# Nanobody mutants against a Vibrio ishigakensis serine-threonine protein phosphatase

Target phosphatase: MKRLLLMMPLLMSCVATGSSQLEDIAELRWEKRVFVIHSGEPKDVIALLKQNSYEIDDRHITWFVISDGQLQSNHVGEISSSFTRTALNDYFDSDYGVVLIGKDGGIKHRQNELELNTLFNKIDAMPMRRSEMRSREI

Starting nanobody, numbered sequentially along its chain: QVQLQESGGGLVQAGGSLRLSCVASGRLPDSAATVWFRQAPGKERKFVAAIQLTTTKYAESVKGRFTISRDNAKNTVHLQMNSLKPEDTAVYYCHSIISGSDEDYWGKGTQVTVSS

All structures and binding changes described here are computational predictions, not experimental observations.

## A50L

Q: The binder's A50, in CDR2, rests against the target's loop residue W30. What does leucine do here?

A: The mutant ranks far lower than the starting design, our incumbent. L50 still touches W30, but the nanobody docks differently, suggesting that the original arrangement has no room for a larger side chain.

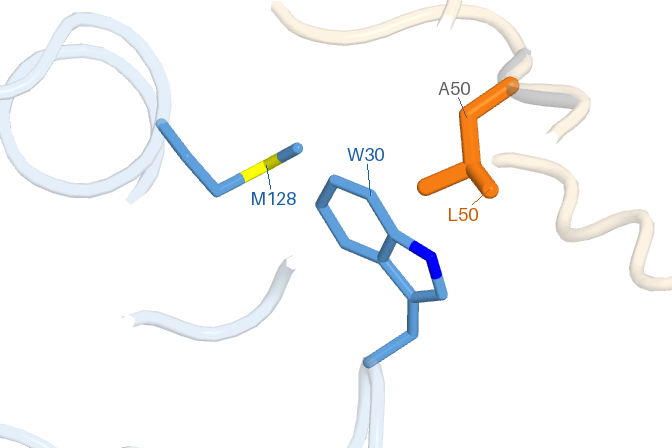
A50L near target W30 and M128, with the old side chain gray, the new one orange and target residues blue. Here and below, any dashes link polar atoms that lie close in one sampled model; the text counts only contacts that most of the models share.

## Q52H

Q: In CDR2, the binder's Q52 hydrogen-bonds to target R29. How does histidine compare?

A: It ranks lower. H52 also bonds to R29, so the contacts leave the drop unexplained.

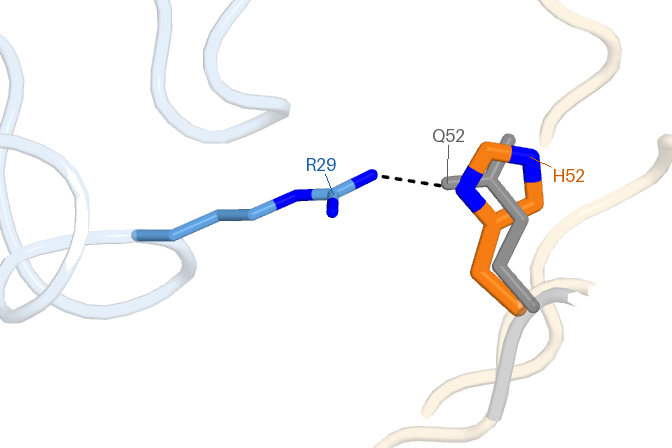
Q52H beside target R29.

## V35T

Q: The binder's V35, in CDR1, lies against target W30. What follows from swapping it for threonine?

A: The modelled interface deteriorates sharply, and no reliable docking emerges. Threonine keeps valine's branched bulk but adds a hydroxyl, which may be costly to bury beside the tryptophan.

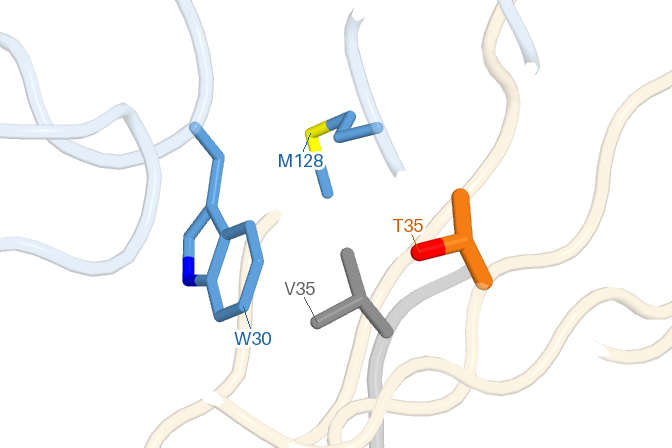
V35T with target W30 and M128.

## K57T

Q: The binder's K57, in CDR2, leans on target E27 and hydrogen-bonds to the backbone of E27 and R29. How does threonine fare?

A: This mutant ranks lower. T57 touches W30 instead and makes neither bond. Its shorter reach may contribute, though its branched shape could also matter.

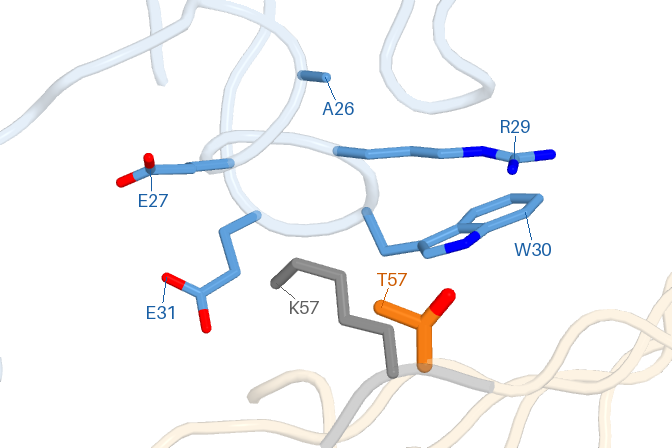
K57T near target E27, R29 and W30.

## A50I and D104L

Q: Binder A50 contacts target W30, while binder D104, in CDR3, sits against P127 in a target helix. What if they become isoleucine and leucine?

A: The pair ranks far lower, with no dependable predicted complex. Crowding at position 50 would echo A50L, but either mutation could be responsible.

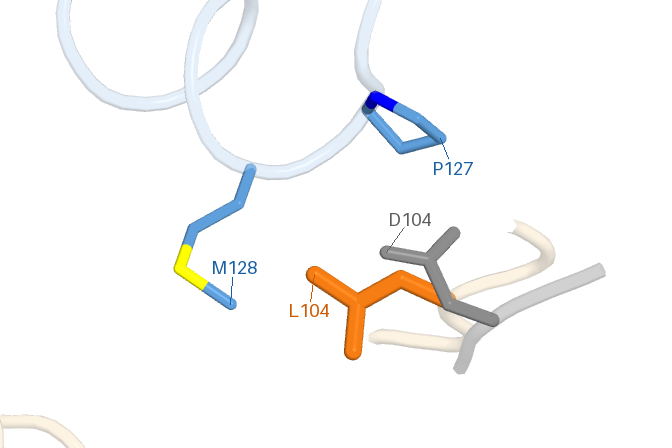
D104L beside target P127 and M128.

## I98L

Q: The binder's I98, in CDR3, has no consistent contact with the target. What is the effect of leucine?

A: The ranking is essentially unchanged, and the incumbent stays. L98 also makes no lasting contact, which probably explains the indifference.

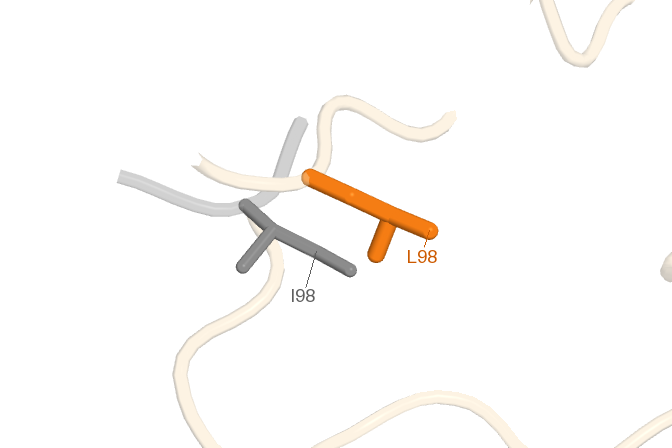
I98L, with no target residue near enough to draw.

## V35L and D102A

Q: Binder V35 meets target W30, and binder D102, in CDR3, grazes target P127. How do leucine and alanine do in their places?

A: The modelled interface deteriorates greatly, leaving the docking uncertain. Leucine may crowd W30, and alanine removes a charge, but this mutant cannot separate the two effects.

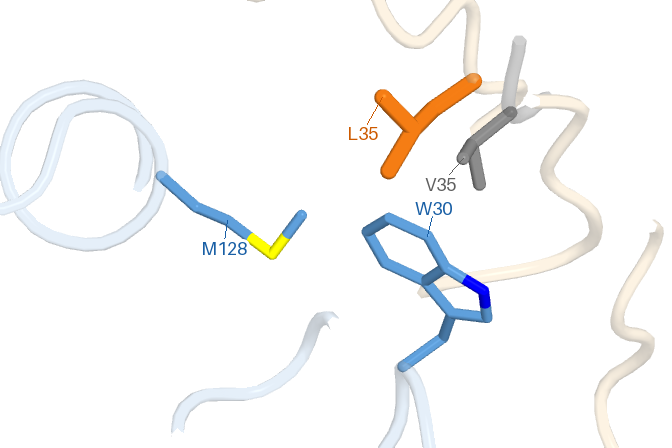
V35L with target W30 and M128.

## I97F

Q: The binder's I97, in CDR3, presses against target W30. What does phenylalanine change?

A: The mutant ranks about level with the incumbent and is not kept. F97 touches both W30 and the target's D104. A ring evidently fits, although it offers that aspartate no hydrogen bond.

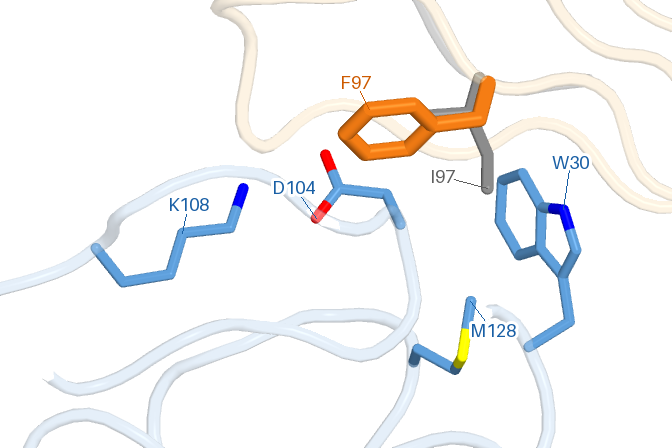
I97F near target W30, D104 and K108.

## I97R

Q: Suppose binder I97, still against target W30, becomes arginine. How does that rank?

A: Far lower, and the model settles on no convincing complex. Despite the target's acidic D104 nearby, a long, charged side chain may be hard to accommodate beside W30.

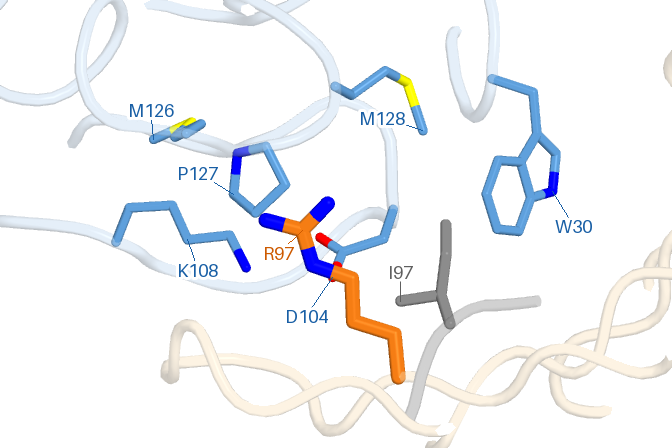
I97R amid target W30, D104, K108 and M128.

## V35G

Q: Glycine would remove the side chain with which binder V35 touches target W30. What is the result?

A: The modelled interface improves, and V35G becomes the incumbent. G35 makes no regular target contact, and the binder's R45 loses its hydrogen bond to target S131. The contacts do not explain the gain, but extra room for W30 would fit the poor showing of the threonine and leucine mutants.

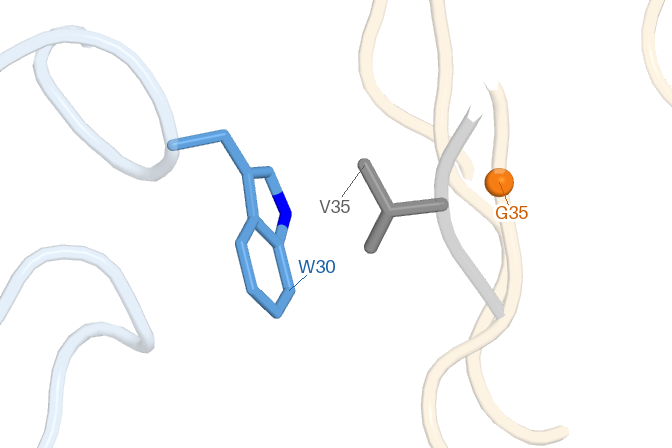
V35G beside target W30.

## A50T

Q: With G35 in place, binder A50 still rests on target W30. What happens with threonine at 50?

A: It ranks far lower and yields no trustworthy docking. As with leucine, the likely difficulty is added bulk, here with a hydroxyl to bury as well.

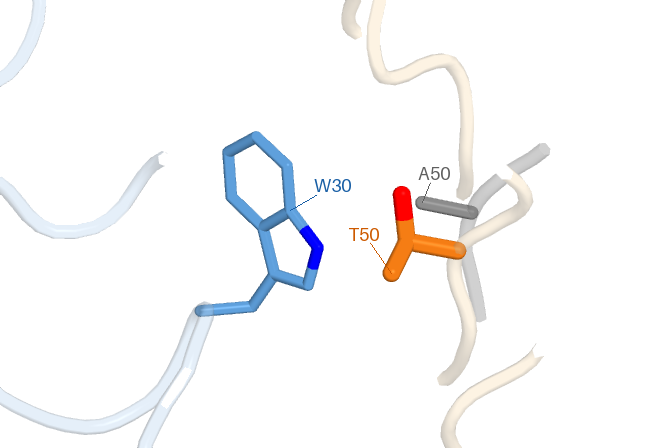
A50T beside target W30.

## D104N

Q: The binder's D104 lies against target P127. How does its neutral counterpart, asparagine, perform?

A: The modelled interface deteriorates severely, with the binder's placement left in doubt. The two residues are similar in shape, so the carboxylate itself seems to matter, though contact with a proline does not explain why.

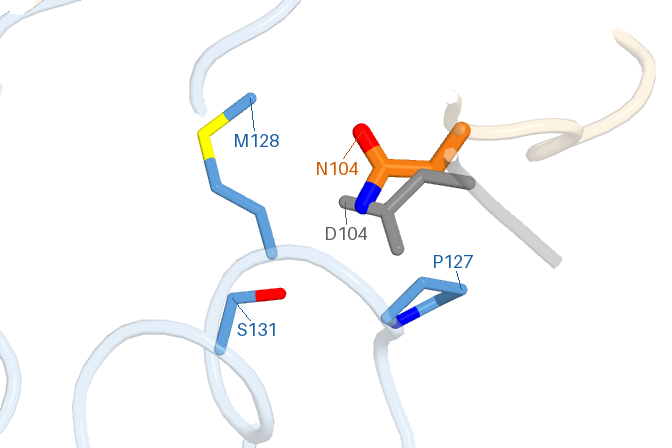
D104N near target P127, M128 and S131.

## K57A and E103Q

Q: Binder K57 now touches target E27 and W30 and bonds to the E27 backbone, while binder E103, in CDR3, brushes target P127. What do alanine and glutamine bring?

A: The ranking barely moves, so neither is kept. A57 only skims W30, Q103 still brushes P127, and binder D104 gains a hydrogen bond to target S131. Either the lysine is dispensable in this background or the changes offset each other.

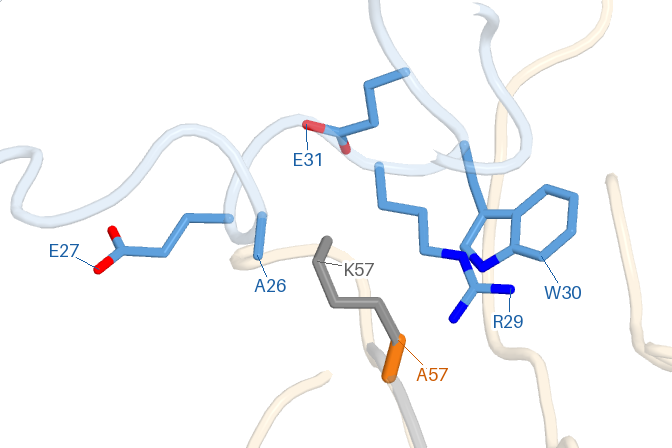
K57A near target E27, R29 and W30.

## I97H

Q: Binder I97 remains in contact with target W30. How does histidine fare there?

A: It ranks higher and joins G35 in the incumbent. H97 lies against target W30 and D104 and hydrogen-bonds to the latter. A ring with a polar nitrogen plausibly supplies what phenylalanine lacks, without arginine's length. Elsewhere, binder K57 gains a salt bridge to target E31, binder W106 loses its packing against target S131, and binder D102 comes near the like-charged target D104.

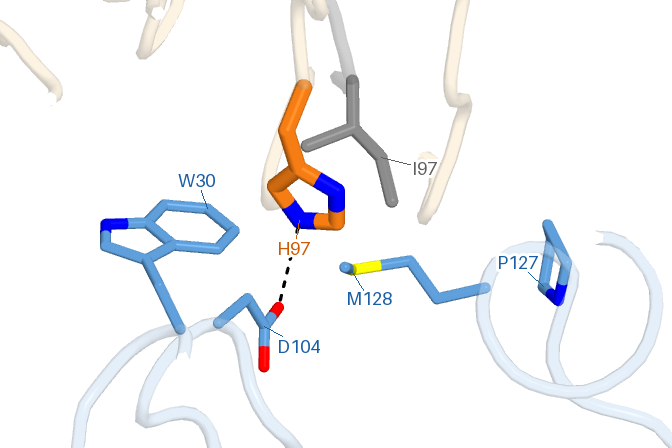
I97H with target W30, D104, P127 and M128.

## T34N and S99Q

Q: Binder T34, in CDR1, makes no persistent target contact, and binder S99, in CDR3, just reaches target R29 and D104. What comes of asparagine at 34 and glutamine at 99?

A: The modelled interface improves, and both mutations are carried forward. Q99 hydrogen-bonds to target R29 and to the backbone of target D104, against which it also rests. The binder's own D104 gains a bond to the target's M128 backbone. N34 has no lasting contact, so glutamine's longer reach is a plausible cause, but neither mutation is tested alone.

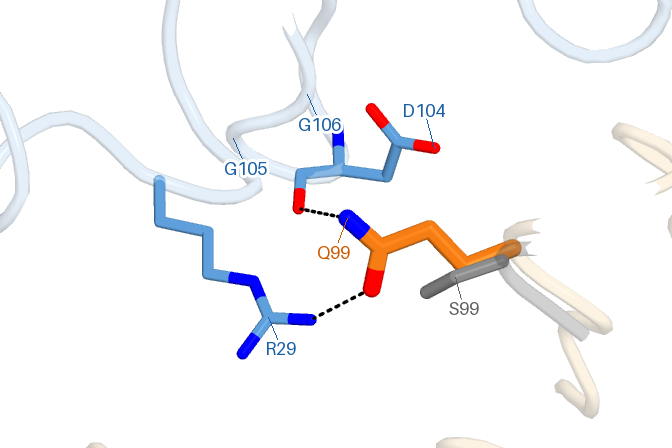
S99Q near target R29, D104, G105 and G106.

## A50W

Q: Binder A50 continues to touch target W30. What does a tryptophan of the binder's own do here?

A: The mutant ranks far lower. W50 contacts target R29 and W30, and binder F37 now reaches W30 too. However, binder K57 loses its packing and backbone bond with R29 and its salt bridge to E31. The large ring probably disturbs the fit of this loop, consistent with every other enlargement at 50.

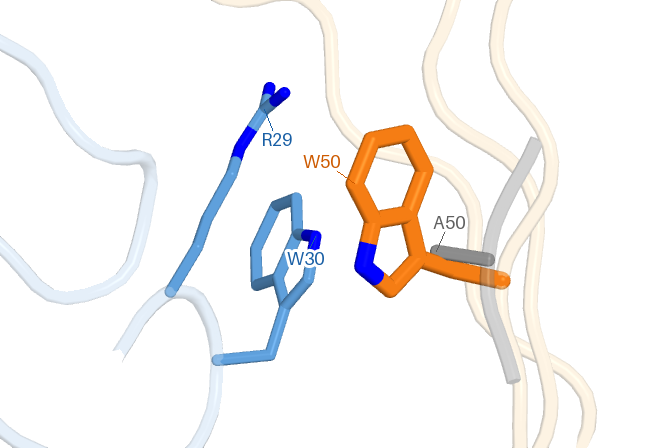
A50W beside target R29 and W30.

## D102A

Q: Binder D102 now forms a salt bridge with K108 on a target strand, rests on target P127 and sits near the like-charged target D104. What is the net effect of alanine?

A: The modelled interface deteriorates drastically, and no credible complex is predicted. Losing the salt bridge and packing probably outweighs any relief from repulsion. D102A may therefore also have contributed to the earlier drop when paired with V35L.

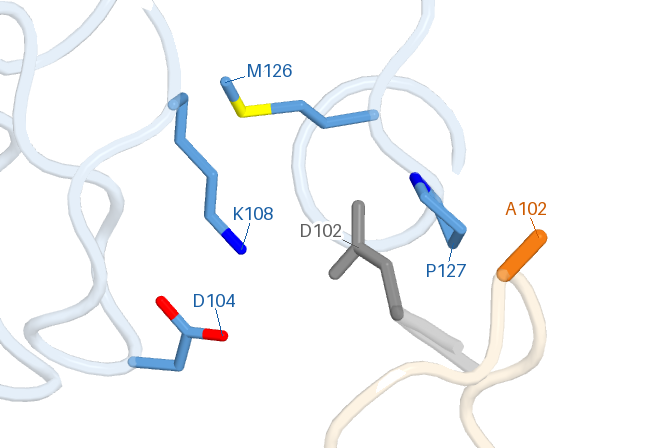
D102A near target D104, K108, M126 and P127.

## The final design

The best design carries T34N, V35G, I97H and S99Q. It ranks far higher than the start, and its interface is predicted with confidence.

Final nanobody: QVQLQESGGGLVQAGGSLRLSCVASGRLPDSAANGWFRQAPGKERKFVAAIQLTTTKYAESVKGRFTISRDNAKNTVHLQMNSLKPEDTAVYYCHSHIQGSDEDYWGKGTQVTVSS

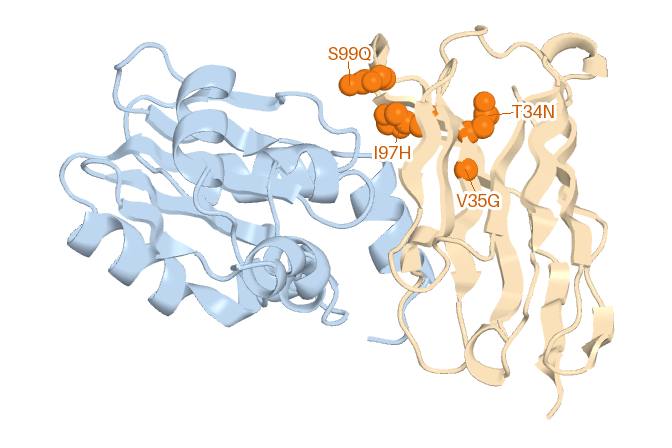
The final complex, with the target pale blue, the binder pale orange and side chains that differ from the start as orange spheres.

## What this target wants

The predictions favor a binder that surrounds target W30 without crowding it. Binder A33, F47, A50 and H97 provide the contact, with glycine preferred at 35. Avoid threonine at 35 and anything larger than alanine at 50.

Around that tryptophan, they favor well-placed polar groups. Histidine at binder 97 bonds to target D104, whereas phenylalanine adds nothing to the ranking and arginine lowers it greatly. Binder Q52 and Q99 bond to target R29, though Q99 is only tested together with N34. Binder K57 engages target E27, R29 and E31, with mixed evidence on how necessary it is.

Both binder aspartates are best retained: D102 pairs with target K108, and D104 lies against target P127 and bonds to the M128 backbone. Further contacts, untested by mutation, join binder F37 and H95 to target M128, R45 and W106 to target S131, Q39 to the target's S135 backbone, and E44 to target H60 and R136.